The target is the beta subunit of a bacterial electron transfer flavoprotein, a carrier that accepts electrons from dehydrogenases.

Target sequence: MKIAVCIKQVPDSETRIKMSGPTTELDQTGFTRVLNPYDAYAVEEAVKIKEAGGDVEIVAVTIGPETVKETLKKDCLAVGCDRALLIDDPALQGADEAAIATVLAAVLQKDSFDLILCGIKSIDDDSGQVGIMVAEKLGLPHVSTITHLELGDGTLTAHREIEGGKEIVTASLPALLTCQKGLNEPRLPSLPNIMKANMKPIETMTCADLGLEVPAAKTKIKMYHPPAARGACKLVENDDPAAAARELARLLNEEAKVI

The binder is a 115-residue nanobody, numbered sequentially rather than by an antibody scheme.

Starting sequence: QVQLQESGGGLVQAGGSLRLSCAVSGITFNELWLYWYRQAPGKQRELVAIIDPSDDTGYADSAKGRFTISRDNTKNTVYLQMDNLKPEDTAVYYCNAYKNRRQYWGQGTQVTVSS

This is the structural model for those sequences.
Amino acid sequence: MKIAVCIKQVPDSETRIKMSGPTTELDQTGFTRVLNPYDAYAVEEAVKIKEAGGDVEIVAVTIGPETVKETLKKDCLAVGCDRALLIDDPALQGADEAAIATVLAAVLQKDSFDLILCGIKSIDDDSGQVGIMVAEKLGLPHVSTITHLELGDGTLTAHREIEGGKEIVTASLPALLTCQKGLNEPRLPSLPNIMKANMKPIETMTCADLGLEVPAAKTKIKMYHPPAARGACKLVENDDPAAAARELARLLNEEAKVI
Amino acid sequence: QVQLQESGGGLVQAGGSLRLSCAVSGITFNELWLYWYRQAPGKQRELVAIIDPSDDTGYADSAKGRFTISRDNTKNTVYLQMDNLKPEDTAVYYCNAYKNRRQYWGQGTQVTVSS
């Protein structure tokens, strides 16, 4: 079994925002960058699958500059990923989600992955579109917002978080899953594993190595201001709990018949 | 504001010793994973040594038996004792602190070993 874990490095939530040059441009020179917290659930889930037994290879995949290699080593390879693929191409600076998804899909097509795991979203971009776009470009079934995963012989069963509830989904491998908080508890690496991670391969490639021309992305320009304190808003509930309960009962019946 | 400041670099003859220091401020020191890296001209940055919050240590093969990482939680300082220095140890040495998937880097200190 071969598992891909797509990860992103994001600005630390404690980074102070500065403007450089024109007021429409973010100053990134003072940013501390971290692994997107949702991607840690994807890494841990892949490692749990590998520890459950069988012949499992875990490949961490990311787009970013060479400086991201230390995040790959400490947060992915030292946790249990076997190797990493880094797409480092200056043409991808400021790329939109569609361009990122195109590049990730091209990387993932170079190999036969049985499972692709991503975080549900990034903390610096709340859209959550990249994982779904990658699944669409690969022609794969996808299950979003998973909080539980079980693998069978060529199949999976996942619990997914939906507005107002939870559903149980079955799908065939290969598939793409987006991982929600609560799926697992991401581990800290041990010192021996950190030392071993230095020896694990990181392959660096460009868009040209993937046979891609990067489309010019139209970046939406926004004026950035220091954030003001604001209270949280409450969202409305689902519109029909009885319909959700009937759908859950139907799915449980279908699953029992298959057994 | 987290700051790392290295000191103790300089010029030394082969076979000599140096002790590098990295003072850390703006973060709880005793919870940090602390690293020494080095980068020689034209080469990639490489790991030299690690000390974890439990004072367990790890060394790159090039450093084993010659270098010792240690820390003093009362001074918020991590050290690299470098003994039996060789010309190939010539590099800029960087301190790194890691906690909660956050990495903090010092500016580096030059170590030059003459033959």

The site on the target comprises a charged helical stretch (Glu70, Lys74, Asp75), a strand with neighbouring loops (Val34, Leu35, Asp12, Thr32) and a largely hydrophobic helical patch (Leu191, Ile194, Met195). All structures and binding outcomes here are computed, and only experiments could confirm them. Each mutant is made from and compared with the running best, initially the starting design.

## Mutant 1: D52S, D56Y, Y104T

The bottom line on D52S, D56Y and Y104T is much poorer predicted binding. Beforehand, binder Asp52 and Asp56 in CDR2 only graze target Leu191, as binder Tyr104 in CDR3 does target Thr32. The mutant cannot be placed reliably on the target, which such marginal contacts do not explain, and the edits are dropped.

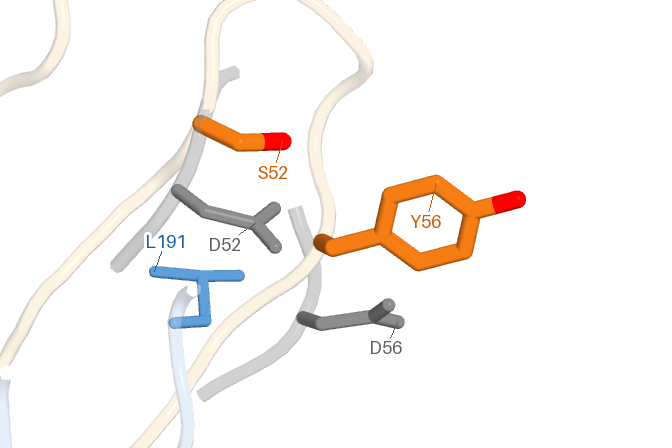
D56Y and D52S beside target Leu191, with old side chains gray, new ones orange and target residues blue. In every panel, a dashed line is a polar contact in that particular model; some don't hold up in repeat predictions, and the text doesn't count them.

## Mutant 2: R102E

For binding to the target, R102E is predicted to be detrimental. Binder Arg102 in CDR3 forms a salt bridge with target Asp12 and lies against target Val34. Glutamate reverses the charge and probably repels the aspartate, although the mutant gives no dependable complex to inspect. The arginine stays.

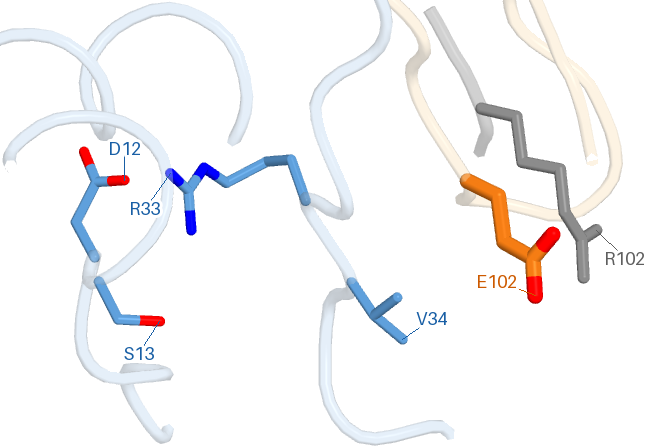
R102E with target Asp12, Ser13, Arg33 and Val34.

## Mutant 3: G58N

Modelled engagement of the target by the G58N variant wanes sharply. Binder Gly58 in CDR2 sits just within reach of target Leu191 and Met195, and with asparagine the binding geometry becomes uncertain. There may be little room for a side chain beside this hydrophobic patch. Glycine is retained.

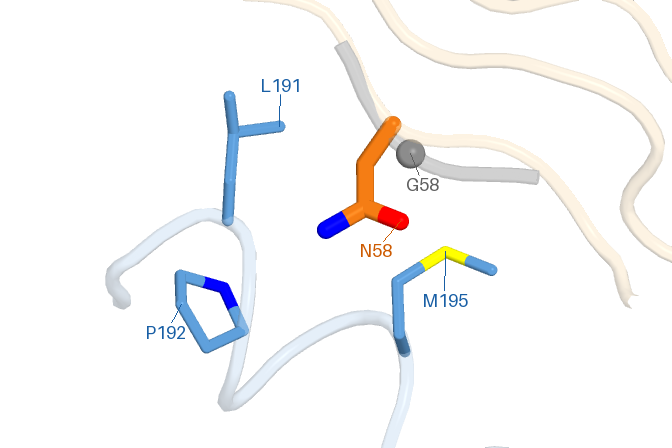
G58N with target Leu191, Pro192 and Met195.

## Mutant 4: D56R, N100D

The D56R, N100D variant shows better predicted binding and becomes the running best. Binder residue 56 merely brushes target Leu191 as either aspartate or arginine, and residue 100 in CDR3 has no persistent target contact in either form. Elsewhere, binder Gln103 gains a hydrogen bond to the backbone of target Glu70, and binder Tyr104 settles against target Thr32. The benefit may therefore be indirect, and it cannot be assigned to either edit.

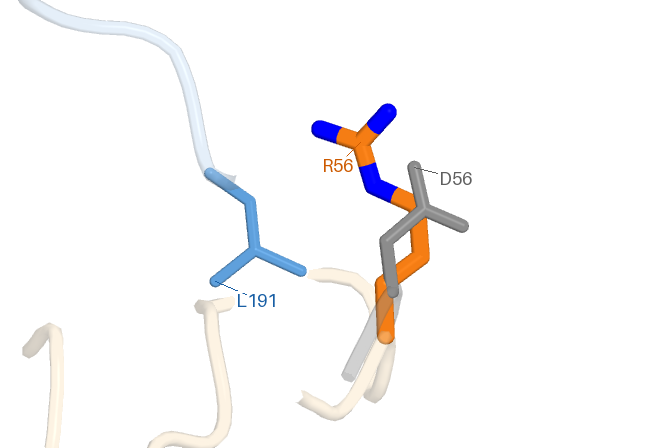
D56R beside target Leu191.

## Mutant 5: R102I, Q103F

With R102I and Q103F, the computed consequence is that binding worsens greatly. In the running best, binder Gln103 in CDR3 rests against target Glu70 and Lys74 and hydrogen bonds to both. The two hydrophobic replacements can supply neither those side-chain bonds nor the salt bridge from binder Arg102 to target Asp12, which may be why no credible complex emerges. Neither is kept.

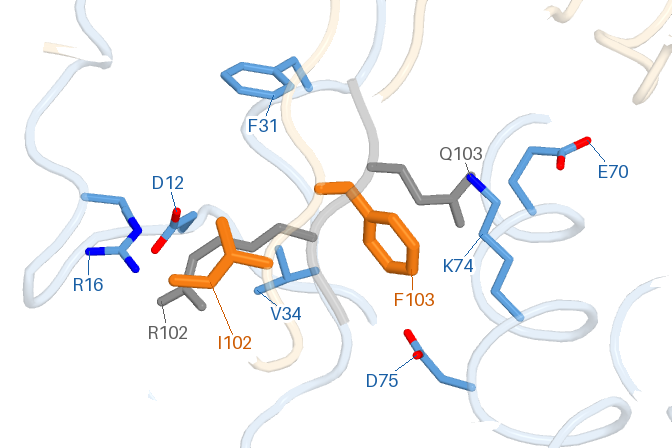
Q103F and R102I with target residues including Asp12, Val34, Glu70 and Lys74.

## Mutant 6: T57S

The bottom line on T57S is that predicted binding is essentially unaffected. Binder residue 57 in CDR2 only skims target Leu191 either way, so the threonine methyl group appears dispensable. New contacts from binder Gln44 to target Glu66 and from binder Tyr98 to target Asp75 bring no clear advantage, and the running best stands.

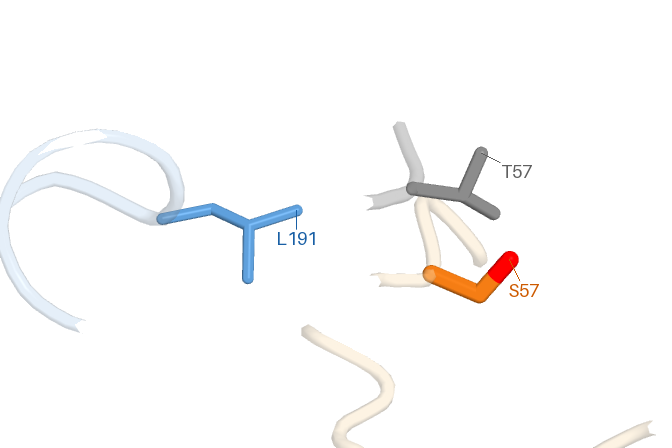
T57S beside target Leu191.

## Mutant 7: R102W, Y104E

For binding to the target, R102W with Y104E is computed to be detrimental. Binder Trp102 lies against target Thr32 and Val34 but gives up the salt bridge to Asp12, while binder Glu104 only grazes target Phe31 and Thr32. Binder Gln103 gains a hydrogen bond to target Thr71, yet loses its bond to the Glu70 backbone and its packing with Glu70 and Lys74. The new contacts seemingly fail to repay these losses, and the pair is discarded.

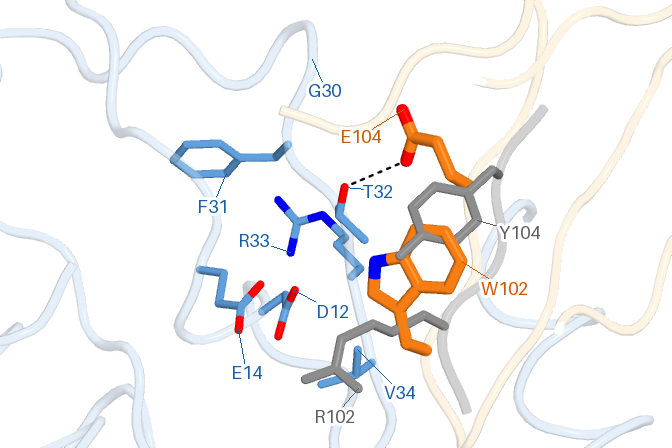
R102W and Y104E with target residues including Asp12, Phe31, Thr32 and Val34.

## Mutant 8: T57Y, Y98F, R102S

Predicted engagement by the T57Y, Y98F, R102S variant falls steeply. Binder Tyr98 in CDR3 normally leans on target Lys74 and hydrogen bonds to target Asp75. Phenylalanine lacks the hydroxyl, serine at binder position 102 cannot form a salt bridge, and Tyr57 adds bulk at the periphery. Any of these could account for the lack of a well-defined complex, and none is adopted.

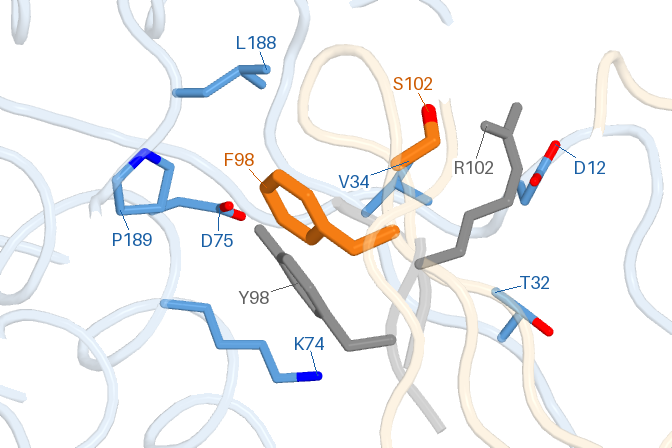
Y98F and R102S with target residues including Asp12, Val34, Lys74 and Asp75.

## Mutant 9: Y35I, Y98K

The Y35I, Y98K variant shows far poorer predicted binding. In the running best, binder Tyr35 in CDR1 contacts target Ile194 and, like binder Tyr98, lies against target Lys74. The mutant's placement is uncertain, but removing both rings and bringing a positive charge near that lysine is plausibly unfavorable. Both edits are rejected.

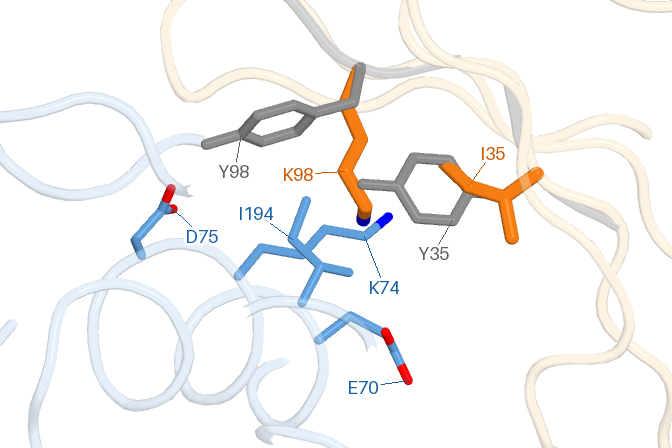
Y98K and Y35I, overlaid on the earlier design's pose, with target Glu70, Lys74, Asp75 and Ile194.

## Mutant 10: Y59W, Y104K

With Y59W and Y104K, predicted binding holds. Binder residue 59 in CDR2 stays at the fringe of target Met195. Binder Lys104 trades the tyrosine's contact with target Thr32 for packing and a backbone hydrogen bond at target Phe31. Gains elsewhere, including a backbone hydrogen bond between binder Arg101 and target Leu35, may be offset by binder Gln103 releasing target Glu70. The running best is unchanged.

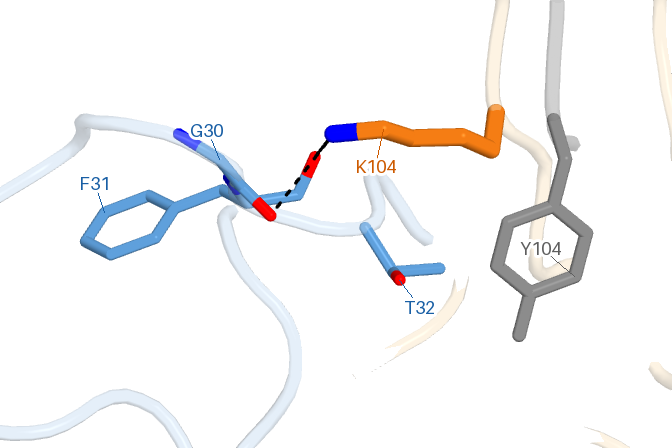
Y104K with target Gly30, Phe31 and Thr32.

## Mutant 11: R101N

The bottom line on R101N is much poorer modelled binding. Binder Arg101 in CDR3 stretches along target Leu35 and Asp75, and asparagine is probably too short to cover the same surface. No trustworthy bound arrangement is found, and the edit is dropped.

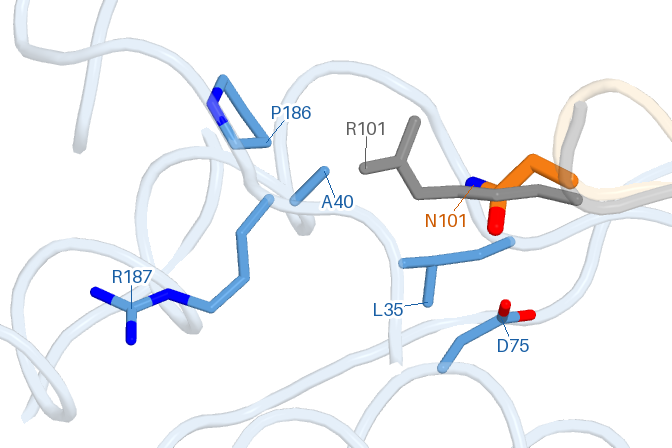
R101N, overlaid on the earlier design's pose, with target Leu35, Ala40, Asp75, Pro186 and Arg187.

## Mutant 12: R56L, Y98F

For binding to the target, R56L with Y98F is predicted to be strongly detrimental. Binder Arg56 has only a glancing contact with target Leu191, whereas binder Tyr98 hydrogen bonds to target Asp75. Loss of the hydroxyl is thus a plausible reason for the ill-defined complex, although the change at position 56 cannot be excluded. Neither edit is kept.

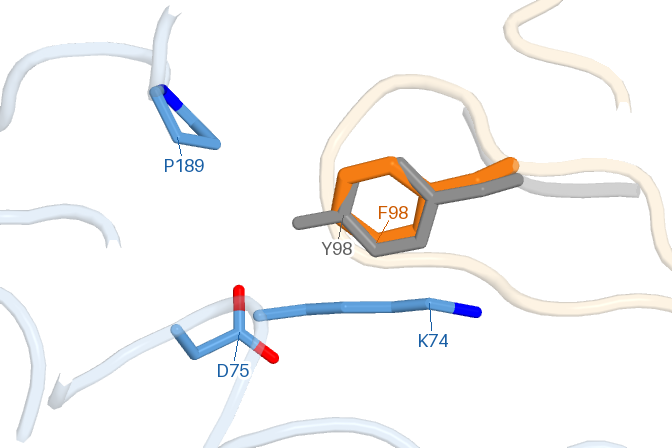
Y98F with target Lys74, Asp75 and Pro189.

## Mutant 13: I50Q, R101I, R102Y

Computed engagement by the I50Q, R101I, R102Y variant weakens drastically. Binder Ile50 in CDR2 nestles among target Leu191, Ile194 and Met195, where a polar glutamine is likely a poor match. Binder Arg101 and Arg102, which meet target Asp75 and Asp12 respectively, are replaced at the same time, so the causes cannot be separated. The mutant has no reliable placement and is set aside.

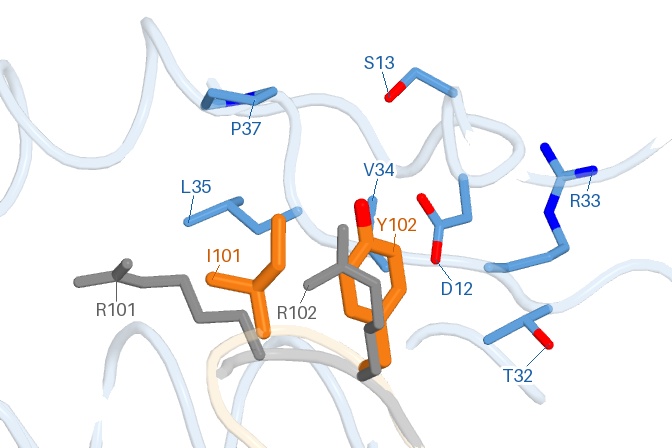
R101I and R102Y, overlaid on the earlier design's pose, with target residues including Asp12, Val34 and Leu35.

## Mutant 14: R101V, Y104N

The R101V, Y104N variant shows far poorer computed binding. The edits shorten binder side chains that contact target Leu35 and Asp75 (Arg101) and target Thr32 (Tyr104), and no convincing complex results. Valine may lack reach at position 101, as suggested for asparagine there, although Y104N could contribute. The running best stands.

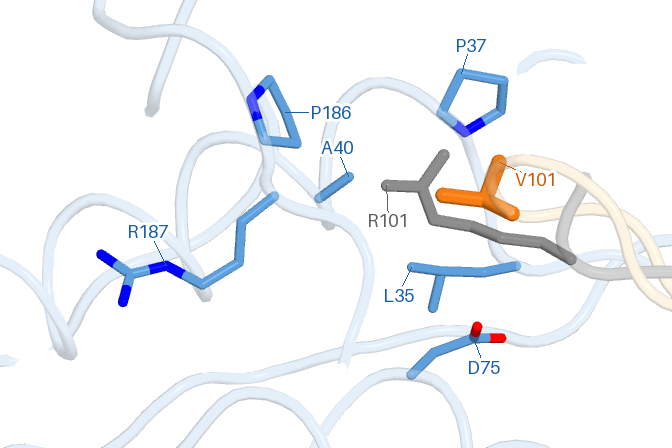
R101V with target residues including Leu35, Ala40 and Asp75.

## Mutant 15: G58Y, Q103R

With G58Y and Q103R, predicted binding worsens greatly. Tyrosine at binder position 58 may crowd target Leu191 and Met195, in keeping with G58N. Arginine at binder position 103 puts a positive charge where glutamine hydrogen bonds to target Lys74. Either could explain why the binding mode is unresolved, and both are discarded.

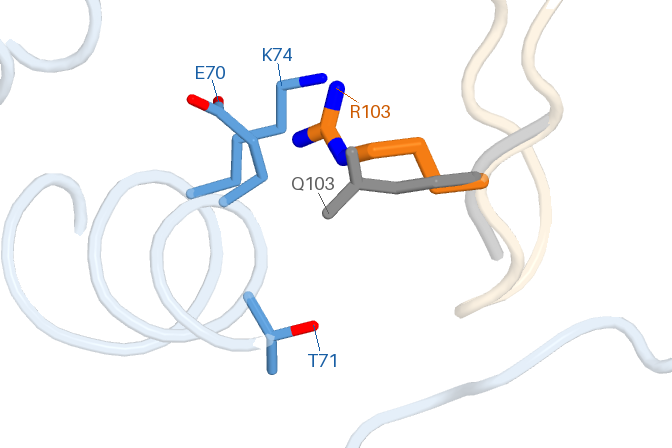
Q103R, overlaid on the earlier design's pose, with target Glu70, Thr71 and Lys74.

## Mutant 16: R101Y

The bottom line on R101Y is improved predicted binding. Binder Tyr101 preserves the contacts with target Leu35 and Asp75 and adds target Ala40, while binder Tyr98 now also rests against Asp75. Position 101 thus appears to need reach and packing surface more than positive charge. The edit joins D56R and N100D in the running best.

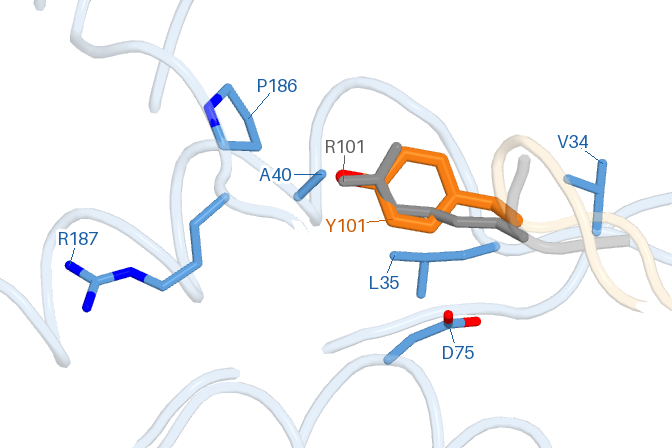
R101Y with target residues including Leu35, Ala40, Asp75 and Arg187.

## Mutant 17: N30S, W33L, Y35F

For binding to the target, the CDR1 combination N30S, W33L and Y35F is predicted to be beneficial. Binder residue 30 makes no lasting contact before or after. Binder Trp33 lies against target Leu191 and Ile194, whereas Leu33 only brushes Pro189 and Ile194. Binder Phe35 keeps a ring against target Lys74 and also meets Ile194.

In CDR3, binder Tyr98 now reaches target Pro189, and binder Tyr101 contacts target Leu188 and hydrogen bonds to the Arg187 backbone. A smaller residue 33 may let this target loop approach more closely, but no edit is tested alone. All three are kept.

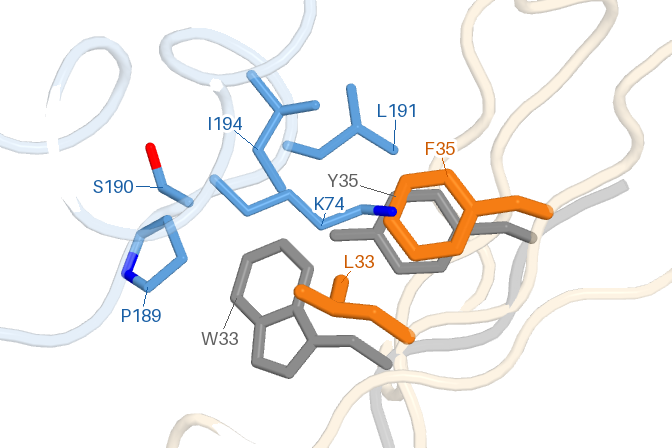
W33L and Y35F with target Lys74, Pro189, Ser190, Leu191 and Ile194.

## The resulting design

The overall best is mutant 17, which carries N30S, W33L, Y35F, D56R, N100D and R101Y and is predicted to bind far better than the starting design.

Final sequence: QVQLQESGGGLVQAGGSLRLSCAVSGITFSELLLFWYRQAPGKQRELVAIIDPSDRTGYADSAKGRFTISRDNTKNTVYLQMDNLKPEDTAVYYCNAYKDYRQYWGQGTQVTVSS

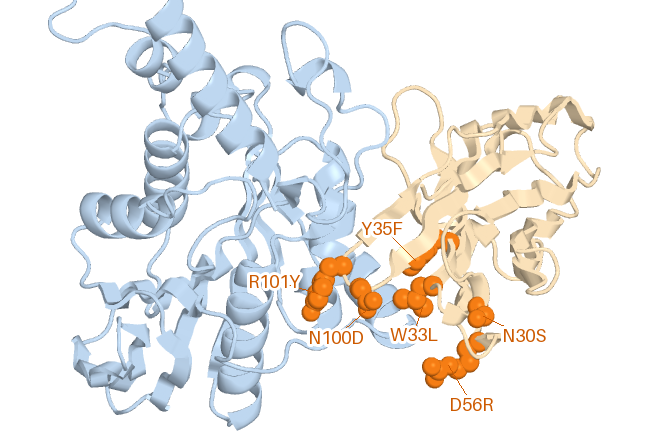
The whole final complex, with the target pale blue, the binder pale orange and side chains that differ from the start as orange spheres.

The predictions favor a binder that surrounds target Glu70, Lys74 and Asp75 with aromatic rings and neutral hydrogen-bonding groups, here Phe35, Tyr37, Asn96, Tyr98, Gln103 and Trp105. They favor a large side chain at binder position 101, where tyrosine is the best of those tried, and arginine at 102, which in the final model forms salt bridges with target Asp12 and Glu14. At the target's hydrophobic patch, the favored arrangement has nonpolar Ile50 and minimal Gly58 on the binder.

Modest changes at binder positions 57 and 59 appear tolerated, as do leucine at 33 and lysine at 104. Single edits argue against a short side chain at 101, an acid at 102 and added bulk at 58. Combined edits argue, less directly, against removing the Tyr98 hydroxyl, replacing Gln103 or making position 50 polar.